# Shaping a nanobody against a Lactonifactor acylphosphatase

Our starting design is a 117-residue nanobody modelled against an acylphosphatase from Lactonifactor. All structures and binding outcomes here are computed; none has been measured.

Target: MKIRQRLRIMESSNQKDLKIKLFFLADQMGLSGWIQHEAEGIVAAEIQGEEECLNLYLEQSMALYHISKERLICGPAKKGEAAREGLKIG

Starting nanobody: QVQLVESGGGLVQAGGSLRLSCAASGIILGGKVLAWYRQDPGKQRALVARIFRTGTTNYDDSVKGRFTISRDNAKNTVHLQMNSLKPEDTAVYYCNAFRLTKSEDYWGQGTQVTVSS

Structure prediction before any mutation:
């Protein structure tokens, strides 16, 4: 089932390149959507794809980049067909 | 009604070992990120170890090589093997289960670990 998942991640002082890392991992996994800075120290994203693939993406992101659960805010997931192609970074 | 119940805490001499266990009722731990946190007086709870649904683990630098987190989905439990204990490991330890994307967050009541020199 394809879903769209809204995310906000607070950057730690030890990981100032988090947006770029999140982008490359999503691209490697074939996910689409967008990732951008929302404000200083805050990365926002909406990532879409198969639900299990997105769940694996979130687990790998947290494990590889040592993201604490308090730094990751998941908004409600929406069901939907892909409304856009590819992955954009801003 | 959801409950996480920790056990295995207590008093131990420096250099010793303890094994903490956390049993869940009212929820299934499979599919969740499981963790152990510690809390010092007057401080926020800090991550000690976590284990993802896939078995991938993260550890705080201060416990790497000494502590091992494990999960047993069939028994609905998570464990923390604590070896080479130091007085600095003295704290209340909490079991945590967290569901990604749903922001569900479940906590136990805590178990005291006291390491004497």
């Amino acid at each position: 089932m394809k879903i769209r998942q809204r995310l906000r991640i607070m950057e730690s002082s030890n990981q100032k390149d988090l947006k770029i890392k999140l982008f490359f991992l999503a691209d490697q996994m074939g996910l689409s959507g967008w990732i951008q800075h929302e404000a200083e120290g805050i990365v926002a994203a909406e990532i879409q794809g198969e639900e299990e693939c997105l769940n694996l993406y979130l687990e790998q992101s947290m494990a590889l980049y040592h993201i604490s659960k308090e730094r990751l805010i998941c908004g409600p997931a929406k069901k939907g067909e892909a409304a856009r192609e590819g992955l954009k970074i801003g | 009604q959801v409950q996480l119940v920790e056990s295995g805490g207590g008093l131990v001499q420096a250099g010793g070992s303890l094994r903490l266990s956390c049993a869940a009722s009212g929820i299934i731990l499979g599919g969740k990120v499981l963790a152990w946190y510690r809390q010092d007086p007057g401080k926020q709870r800090a991550l000690v170890a976590r284990i993802f649904r896939t078995g991938t683990t993260n550890y705080d630098d201060s416990v790497k090589g000494r502590f091992t987190i494990s999960r047993d989905n069939a028994k609905n439990t998570v464990h923390l093997q604590m070896n080479s204990l130091k007085p600095e490991d003295t704290a209340v330890y909490y079991c945590n289960a967290f569901r990604l994307t749903k922001s569900e967050d479940y906590w136990g009541q805590g178990t005291q670990v006291t390491v004497s020199s």

Numbering is sequential along each chain, with no antibody scheme applied.

The nanobody sits against a helical stretch of the target. In its CDR2 loop, F52 packs on target E59, M62 and A63, R53 forms salt bridges with target E52 and E59, and T54 hydrogen-bonds to that same E59. Binder R50 and N58 hydrogen-bond to the target's backbone. In CDR3, L100 rests on target E59 and M62, while D105 pairs with target K69, a lysine also flanked by binder F98 and framework residue Y37.

Each design is made from the current lead and compared with it. Mutations always refer to the nanobody.

## R50Q + R53K

How does R50Q + R53K affect the thermodynamic favourability of binding?

Result: It is predicted to fall sharply. Binder R50 hydrogen-bonds to the backbone of target M62 and I67, which the shorter glutamine may not reach. Lysine keeps the charge at 53 but changes its geometry. The variant has no reliable pose, and either mutation could be responsible.

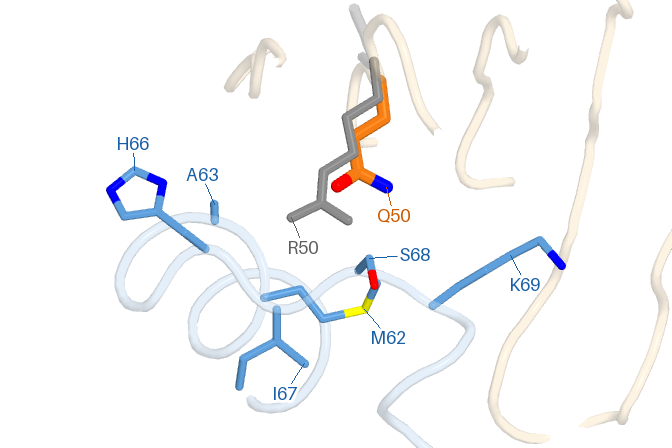
R50Q near target M62 and I67, with the old side chain gray, the new one orange and target residues blue. Each close-up shows one of several predicted models, with close polar atoms joined by dashes; the text follows the consensus of the predictions, so the two can differ.

## L100K + D105T

Is the L100K + D105T variant a poorer binder than the current lead?

Result: Yes, a far poorer one in the prediction, with no dependable pose. Lysine puts a charge where leucine packs on target E59 and M62, and threonine cannot keep the salt bridge to target K69. Both CDR3 changes are plausible culprits.

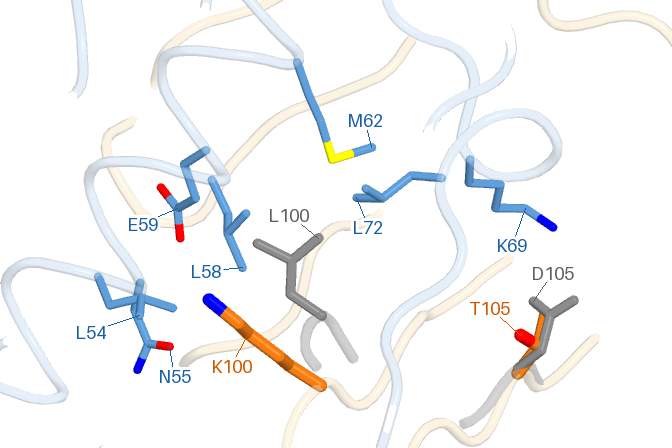
L100K + D105T laid onto the earlier pose, near target E59, M62 and K69.

## T54P + F98V

Does T54P + F98V give the target a stronger partner?

Result: No, a much weaker one is expected. Proline lacks the hydroxyl that threonine can offer target E59, and it constrains the CDR2 backbone. Valine removes the ring lying against target K69. Both losses may count, though the placement is too uncertain to tell.

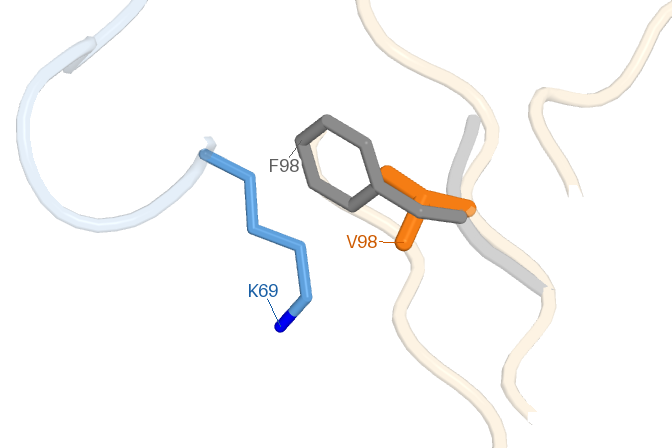
F98V overlaid on the earlier pose beside target K69.

## F52K + L100K

Is F52K + L100K bad news for binding?

Result: Yes, the prediction is very bad news. Binder F52 and L100 both cover target M62, and no convincing pose emerges when they become lysines. Target E59 offers a negative charge nearby, but that apparently cannot make up for the lost nonpolar packing.

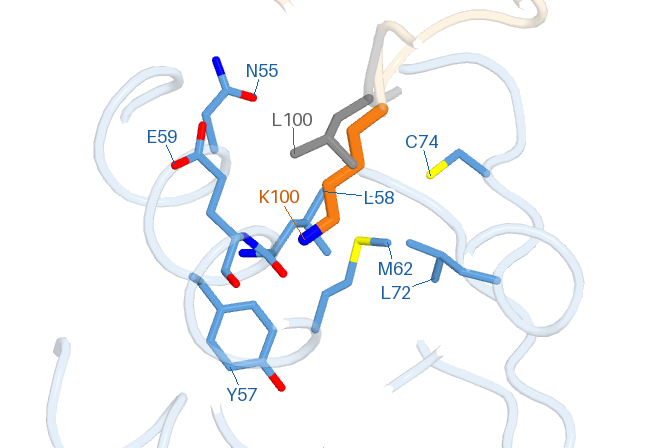
L100K laid onto the earlier pose near target L58, E59 and M62.

## R53Y + L100T

Does R53Y + L100T improve binding, or is it a liability?

Result: It is a large predicted liability. Tyrosine replaces the salt bridges to target E52 and E59 with a bulky ring, while threonine brings a hydroxyl to the packing site by target M62. Without a trustworthy pose, the cause stays open.

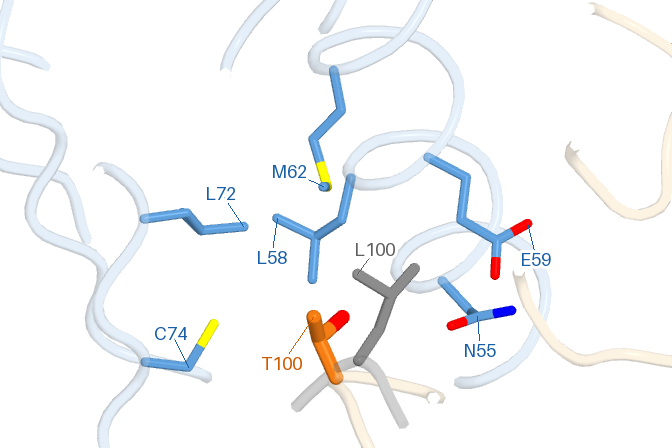
L100T beside target L58, E59 and M62.

## F98Y + R99H

What does F98Y + R99H do to the favourability of binding?

Result: It goes up in the model, and this design becomes the current lead. Tyrosine keeps a ring against target K69, a good match for the hydrocarbon stem of a lysine. Neither arginine nor histidine at 99 touches the target consistently.

Elsewhere, binder T54 gains packing on target E59, and binder T101 on target C74. The loops may be settling differently, but we cannot credit either mutation alone.

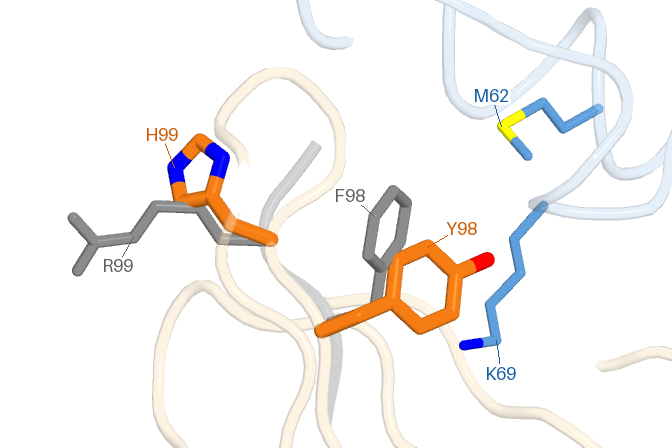
F98Y + R99H with target M62 and K69.

## F52L + N58D

Does F52L + N58D make a poorer binder than the current lead?

Result: Yes, it is computed to be far poorer and cannot be placed with confidence. Leucine offers less surface than phenylalanine to target E59, M62 and A63. Aspartate lacks the amide with which binder N58 can donate a hydrogen bond to the backbone of target A63.

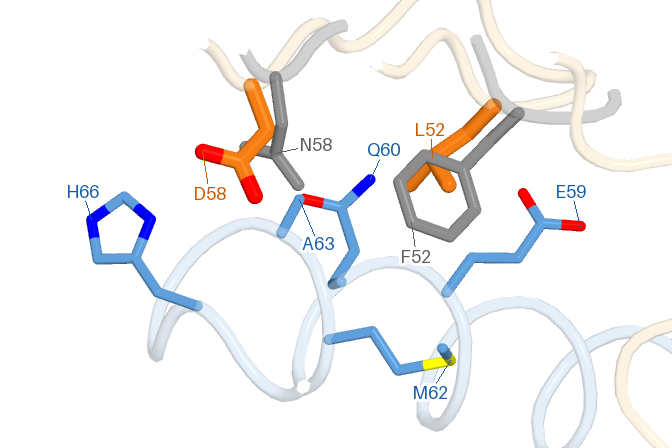
F52L + N58D near target E59, M62 and A63.

## T54L + D105V

Would T54L + D105V hand the target a stronger partner?

Result: No, the predicted partner is much weaker, and its pose is unresolved. Both mutations make polar side chains hydrophobic. Leucine cannot supply threonine's hydrogen bond to target E59, and valine cannot balance the charge of target K69.

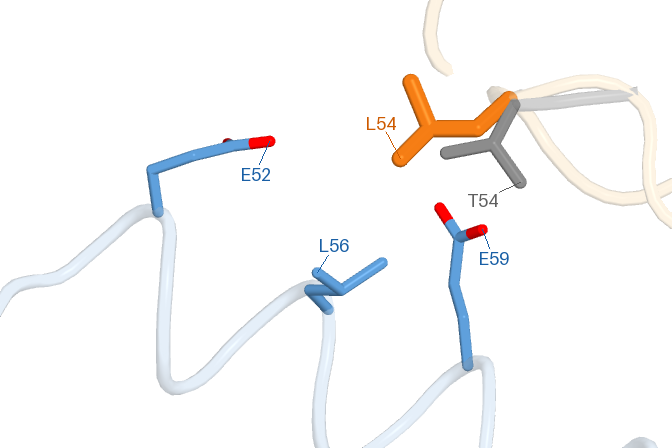
T54L superposed on the earlier pose near target E52, L56 and E59.

## L100M + D105F

Should we take L100M + D105F as bad news?

Result: Yes, modelled binding is far worse, with no settled pose. Methionine is a longer, more flexible stand-in for the leucine now packing on target L58, E59 and M62. Phenylalanine looks the more drastic change because it removes the salt bridge to target K69, but the pair does not separate their effects.

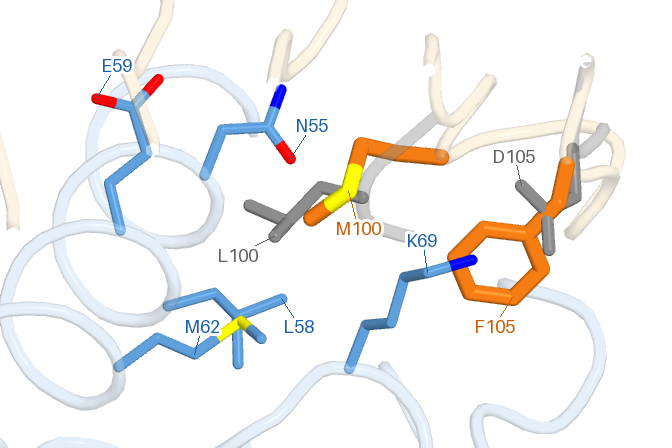
L100M + D105F laid onto the earlier pose by target L58, M62 and K69.

## R50Y + T56V

Is R50Y + T56V an improvement or a liability?

Result: A serious liability, by prediction. Binder T56 only grazes target Q60 and A63, so suspicion falls on losing R50. Tyrosine is poorly equipped to copy arginine's hydrogen bonds to the backbone of target M62 and I67, although there is no firm pose to confirm this.

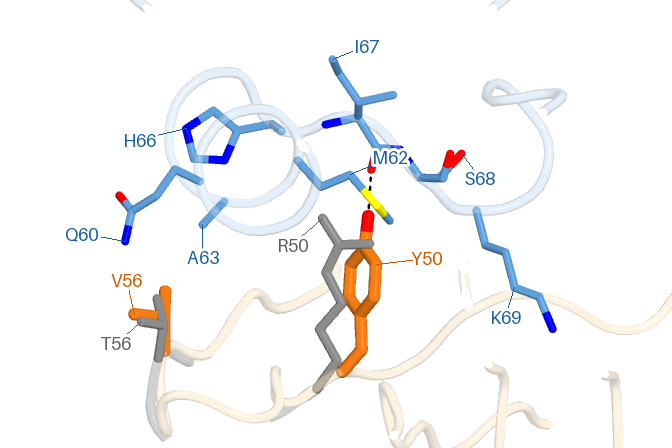
R50Y + T56V near target Q60, M62, A63 and I67.

## L100F + D105Y

Which way does L100F + D105Y move the favourability of binding?

Result: Steeply down, according to the model, which finds no credible pose. A ring at 100 may crowd target L58 and M62, and tyrosine at 105 gives up the charge pairing with target K69. Every replacement of binder D105 so far has fared badly, though always alongside another mutation.

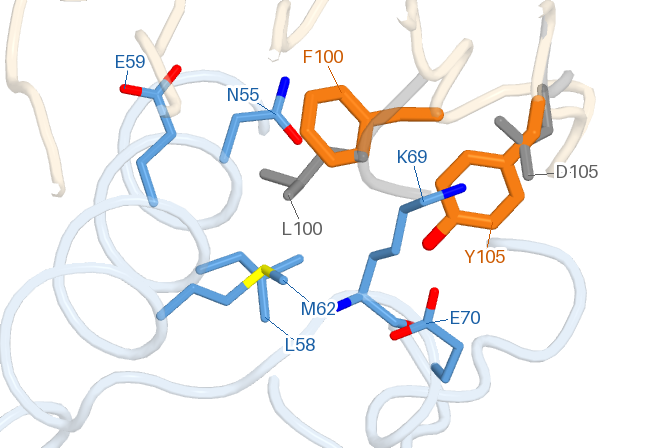
L100F + D105Y overlaid on the earlier pose near target L58, M62 and K69.

## T101L

Is the T101L variant a poorer binder than the current lead?

Result: No, it is predicted to be about equivalent, and the lead stays as it is. Binder T101 packs on target C74, whereas leucine reaches target Q5, N55 and L58. Binder V33 gains contact with target E59, and binder L100 trades target L58 for L72. Meanwhile binder T54 loses its hydrogen bond and packing with target E59, so gains and losses may cancel.

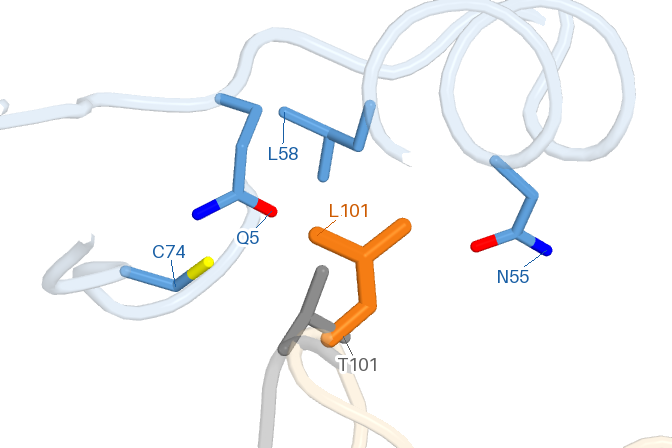
T101L among target Q5, N55, L58 and C74.

## F52L + Y98L

Does the target get a stronger partner from F52L + Y98L?

Result: No, a far weaker one is predicted, with no reliable placement. The rings against target M62 and K69 both become leucines. The positions remain hydrophobic, which suggests that size or flatness matters in at least one of them.

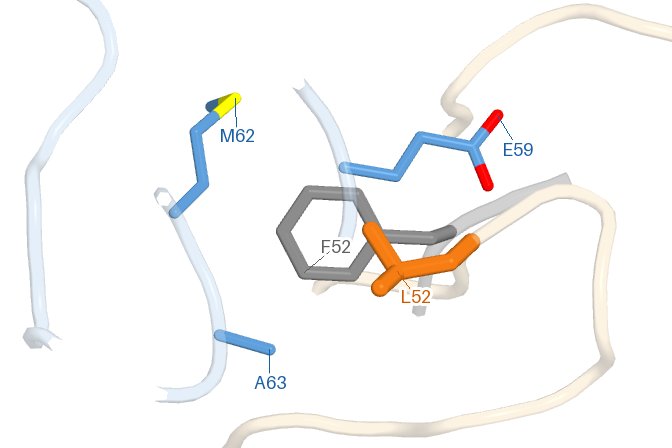
F52L against target E59, M62 and A63.

## N58Y + L100E

Does N58Y + L100E spell bad news for binding?

Result: Yes, the expected loss is large and the pose uncertain. Tyrosine replaces the small amide bonded to the backbone of target A63. Glutamate brings a negative charge to target L58 and M62, close to the acidic E59, so both burial and repulsion could work against it.

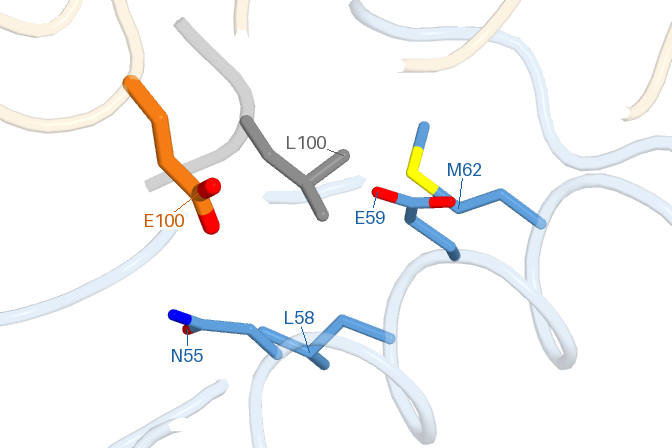
L100E laid onto the earlier pose near target L58, E59 and M62.

## R53S

Does R53S help binding, or is it a liability?

Result: It improves predicted binding and is carried forward as the current lead. Arginine's salt bridges to target E52 and E59 disappear. In their place, serine hydrogen-bonds to target E59, with the backbone taking part too.

Binder V33 now packs on target E59, binder N96 hydrogen-bonds to target K69, and binder Y98 reaches target M62. Binder T54 lets go of target E59, and binder T101 leaves target C74. A small side chain may let the nanobody seat better, while exposed salt bridges often contribute little because water competes for the charges.

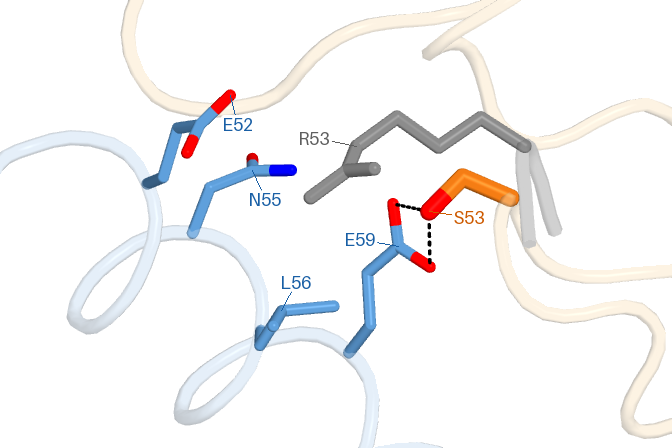
R53S beside target E52, N55, L56 and E59.

## L100V + T101L

How does the favourability of binding respond to L100V + T101L?

Result: The computed favourability rises, making this the current lead. Position 100 goes from packing on target M62 and L72 to packing on L58 and M62. At 101, threonine touches just target Q5, while leucine spreads over target I3, Q5, E51, N55 and L58, with a backbone hydrogen bond to N55. Binder Y98 loses its contact with target M62.

T101L alone made little predicted difference in an earlier lead. The compact valine may give leucine room, but the serine now at 53 could also matter, and valine has not been tried alone.

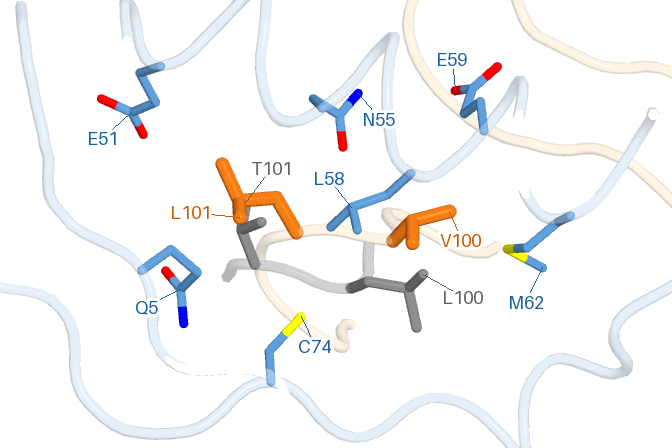
L100V + T101L against target Q5, E51, N55, L58 and M62.

## F52L

Does F52L on its own leave a poorer binder than the current lead?

Result: Yes, a far poorer one in the model. Leucine still packs on target E59 and A63 but no longer on M62. Binder R50 also loses its hydrogen bond to the backbone of target I67, and new packing between binder N58 and target A63 does not compensate. This isolates position 52, where the ring seems to cover the methionine and steady its neighbours.

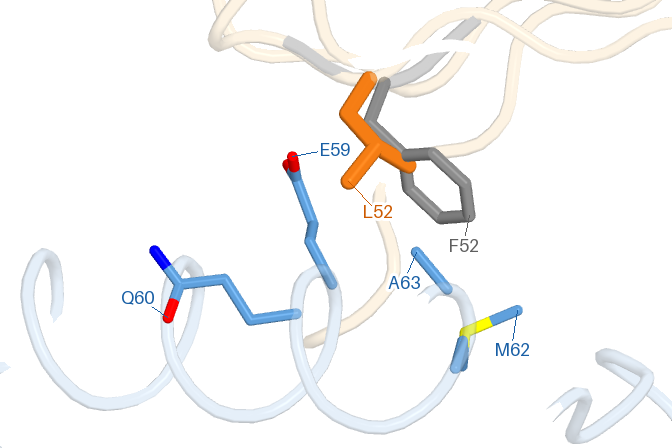
F52L next to target E59, Q60, M62 and A63.

## S103T

Does S103T offer the target a stronger partner?

Result: No, a roughly equivalent one is predicted, so it is not kept. Serine only brushes target C74, and threonine, with its extra methyl group, packs against it. This small contact at the edge of the site seems to add little.

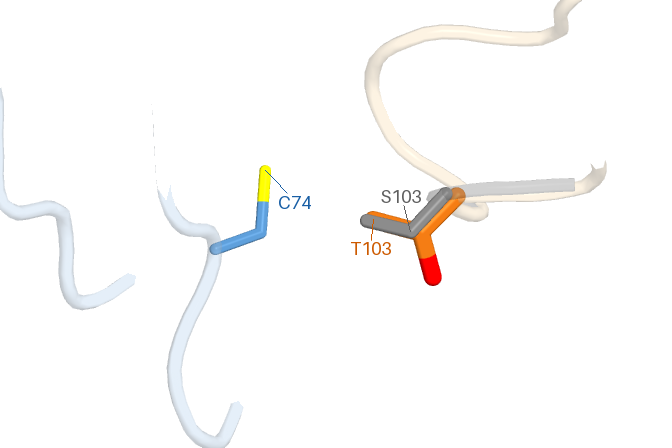
S103T beside target C74.

## T54N

Is T54N bad news for binding?

Result: It is neither good nor bad in the prediction, and the lead is unchanged. By now binder T54 only skims target L56 and E59, and asparagine just skims E59. With binder S53 hydrogen-bonding to that glutamate, there seems to be little at stake in this polar swap.

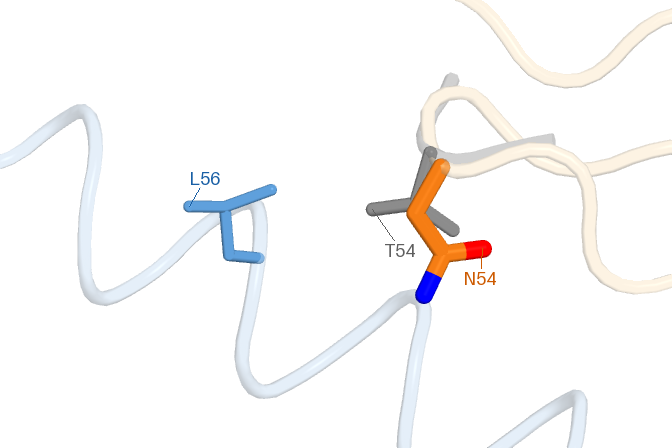
T54N near target L56.

## The design we end with

The best design carries R53S + F98Y + R99H + L100V + T101L. It is predicted to bind far better than the starting nanobody, and its interface is modelled with confidence.

Final nanobody: QVQLVESGGGLVQAGGSLRLSCAASGIILGGKVLAWYRQDPGKQRALVARIFSTGTTNYDDSVKGRFTISRDNAKNTVHLQMNSLKPEDTAVYYCNAYHVLKSEDYWGQGTQVTVSS

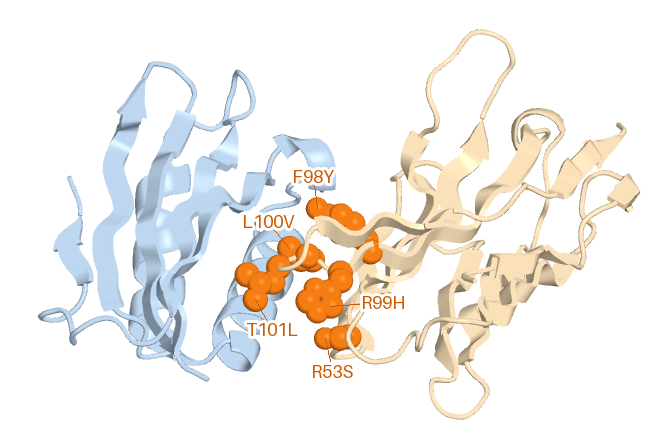
The whole final complex, with the target pale blue, the nanobody pale orange and the side chains that differ from the start as orange spheres.

## What this target wants from a binder

The predictions favor close packing along the target helix that carries L58, E59, M62 and A63. Keep phenylalanine at binder position 52, where even leucine is costly. At binder 53, a small serine that hydrogen-bonds to target E59 is preferred over arginine, with binder V33 packing on the same glutamate. In CDR3, valine at 100 and leucine at 101 work as a pair, extending coverage from target M62 to N55 and the strand residues I3 and Q5.

The modelled interface also rests on polar anchors. Binder R50 and N58 hold the target's backbone at M62, I67 and A63. Target K69 meets an aromatic ring at binder 98, a hydrogen bond from binder N96 and a negative charge at binder 105.

The predictions argue against removing the R50, N58 or D105 anchors, making position 98 aliphatic, or putting charged, polar or larger side chains at 100. Those warnings come from paired mutations, so they are less certain than the case for F52. Conservative swaps at the rim, at binder 54 and 103, are expected to change little.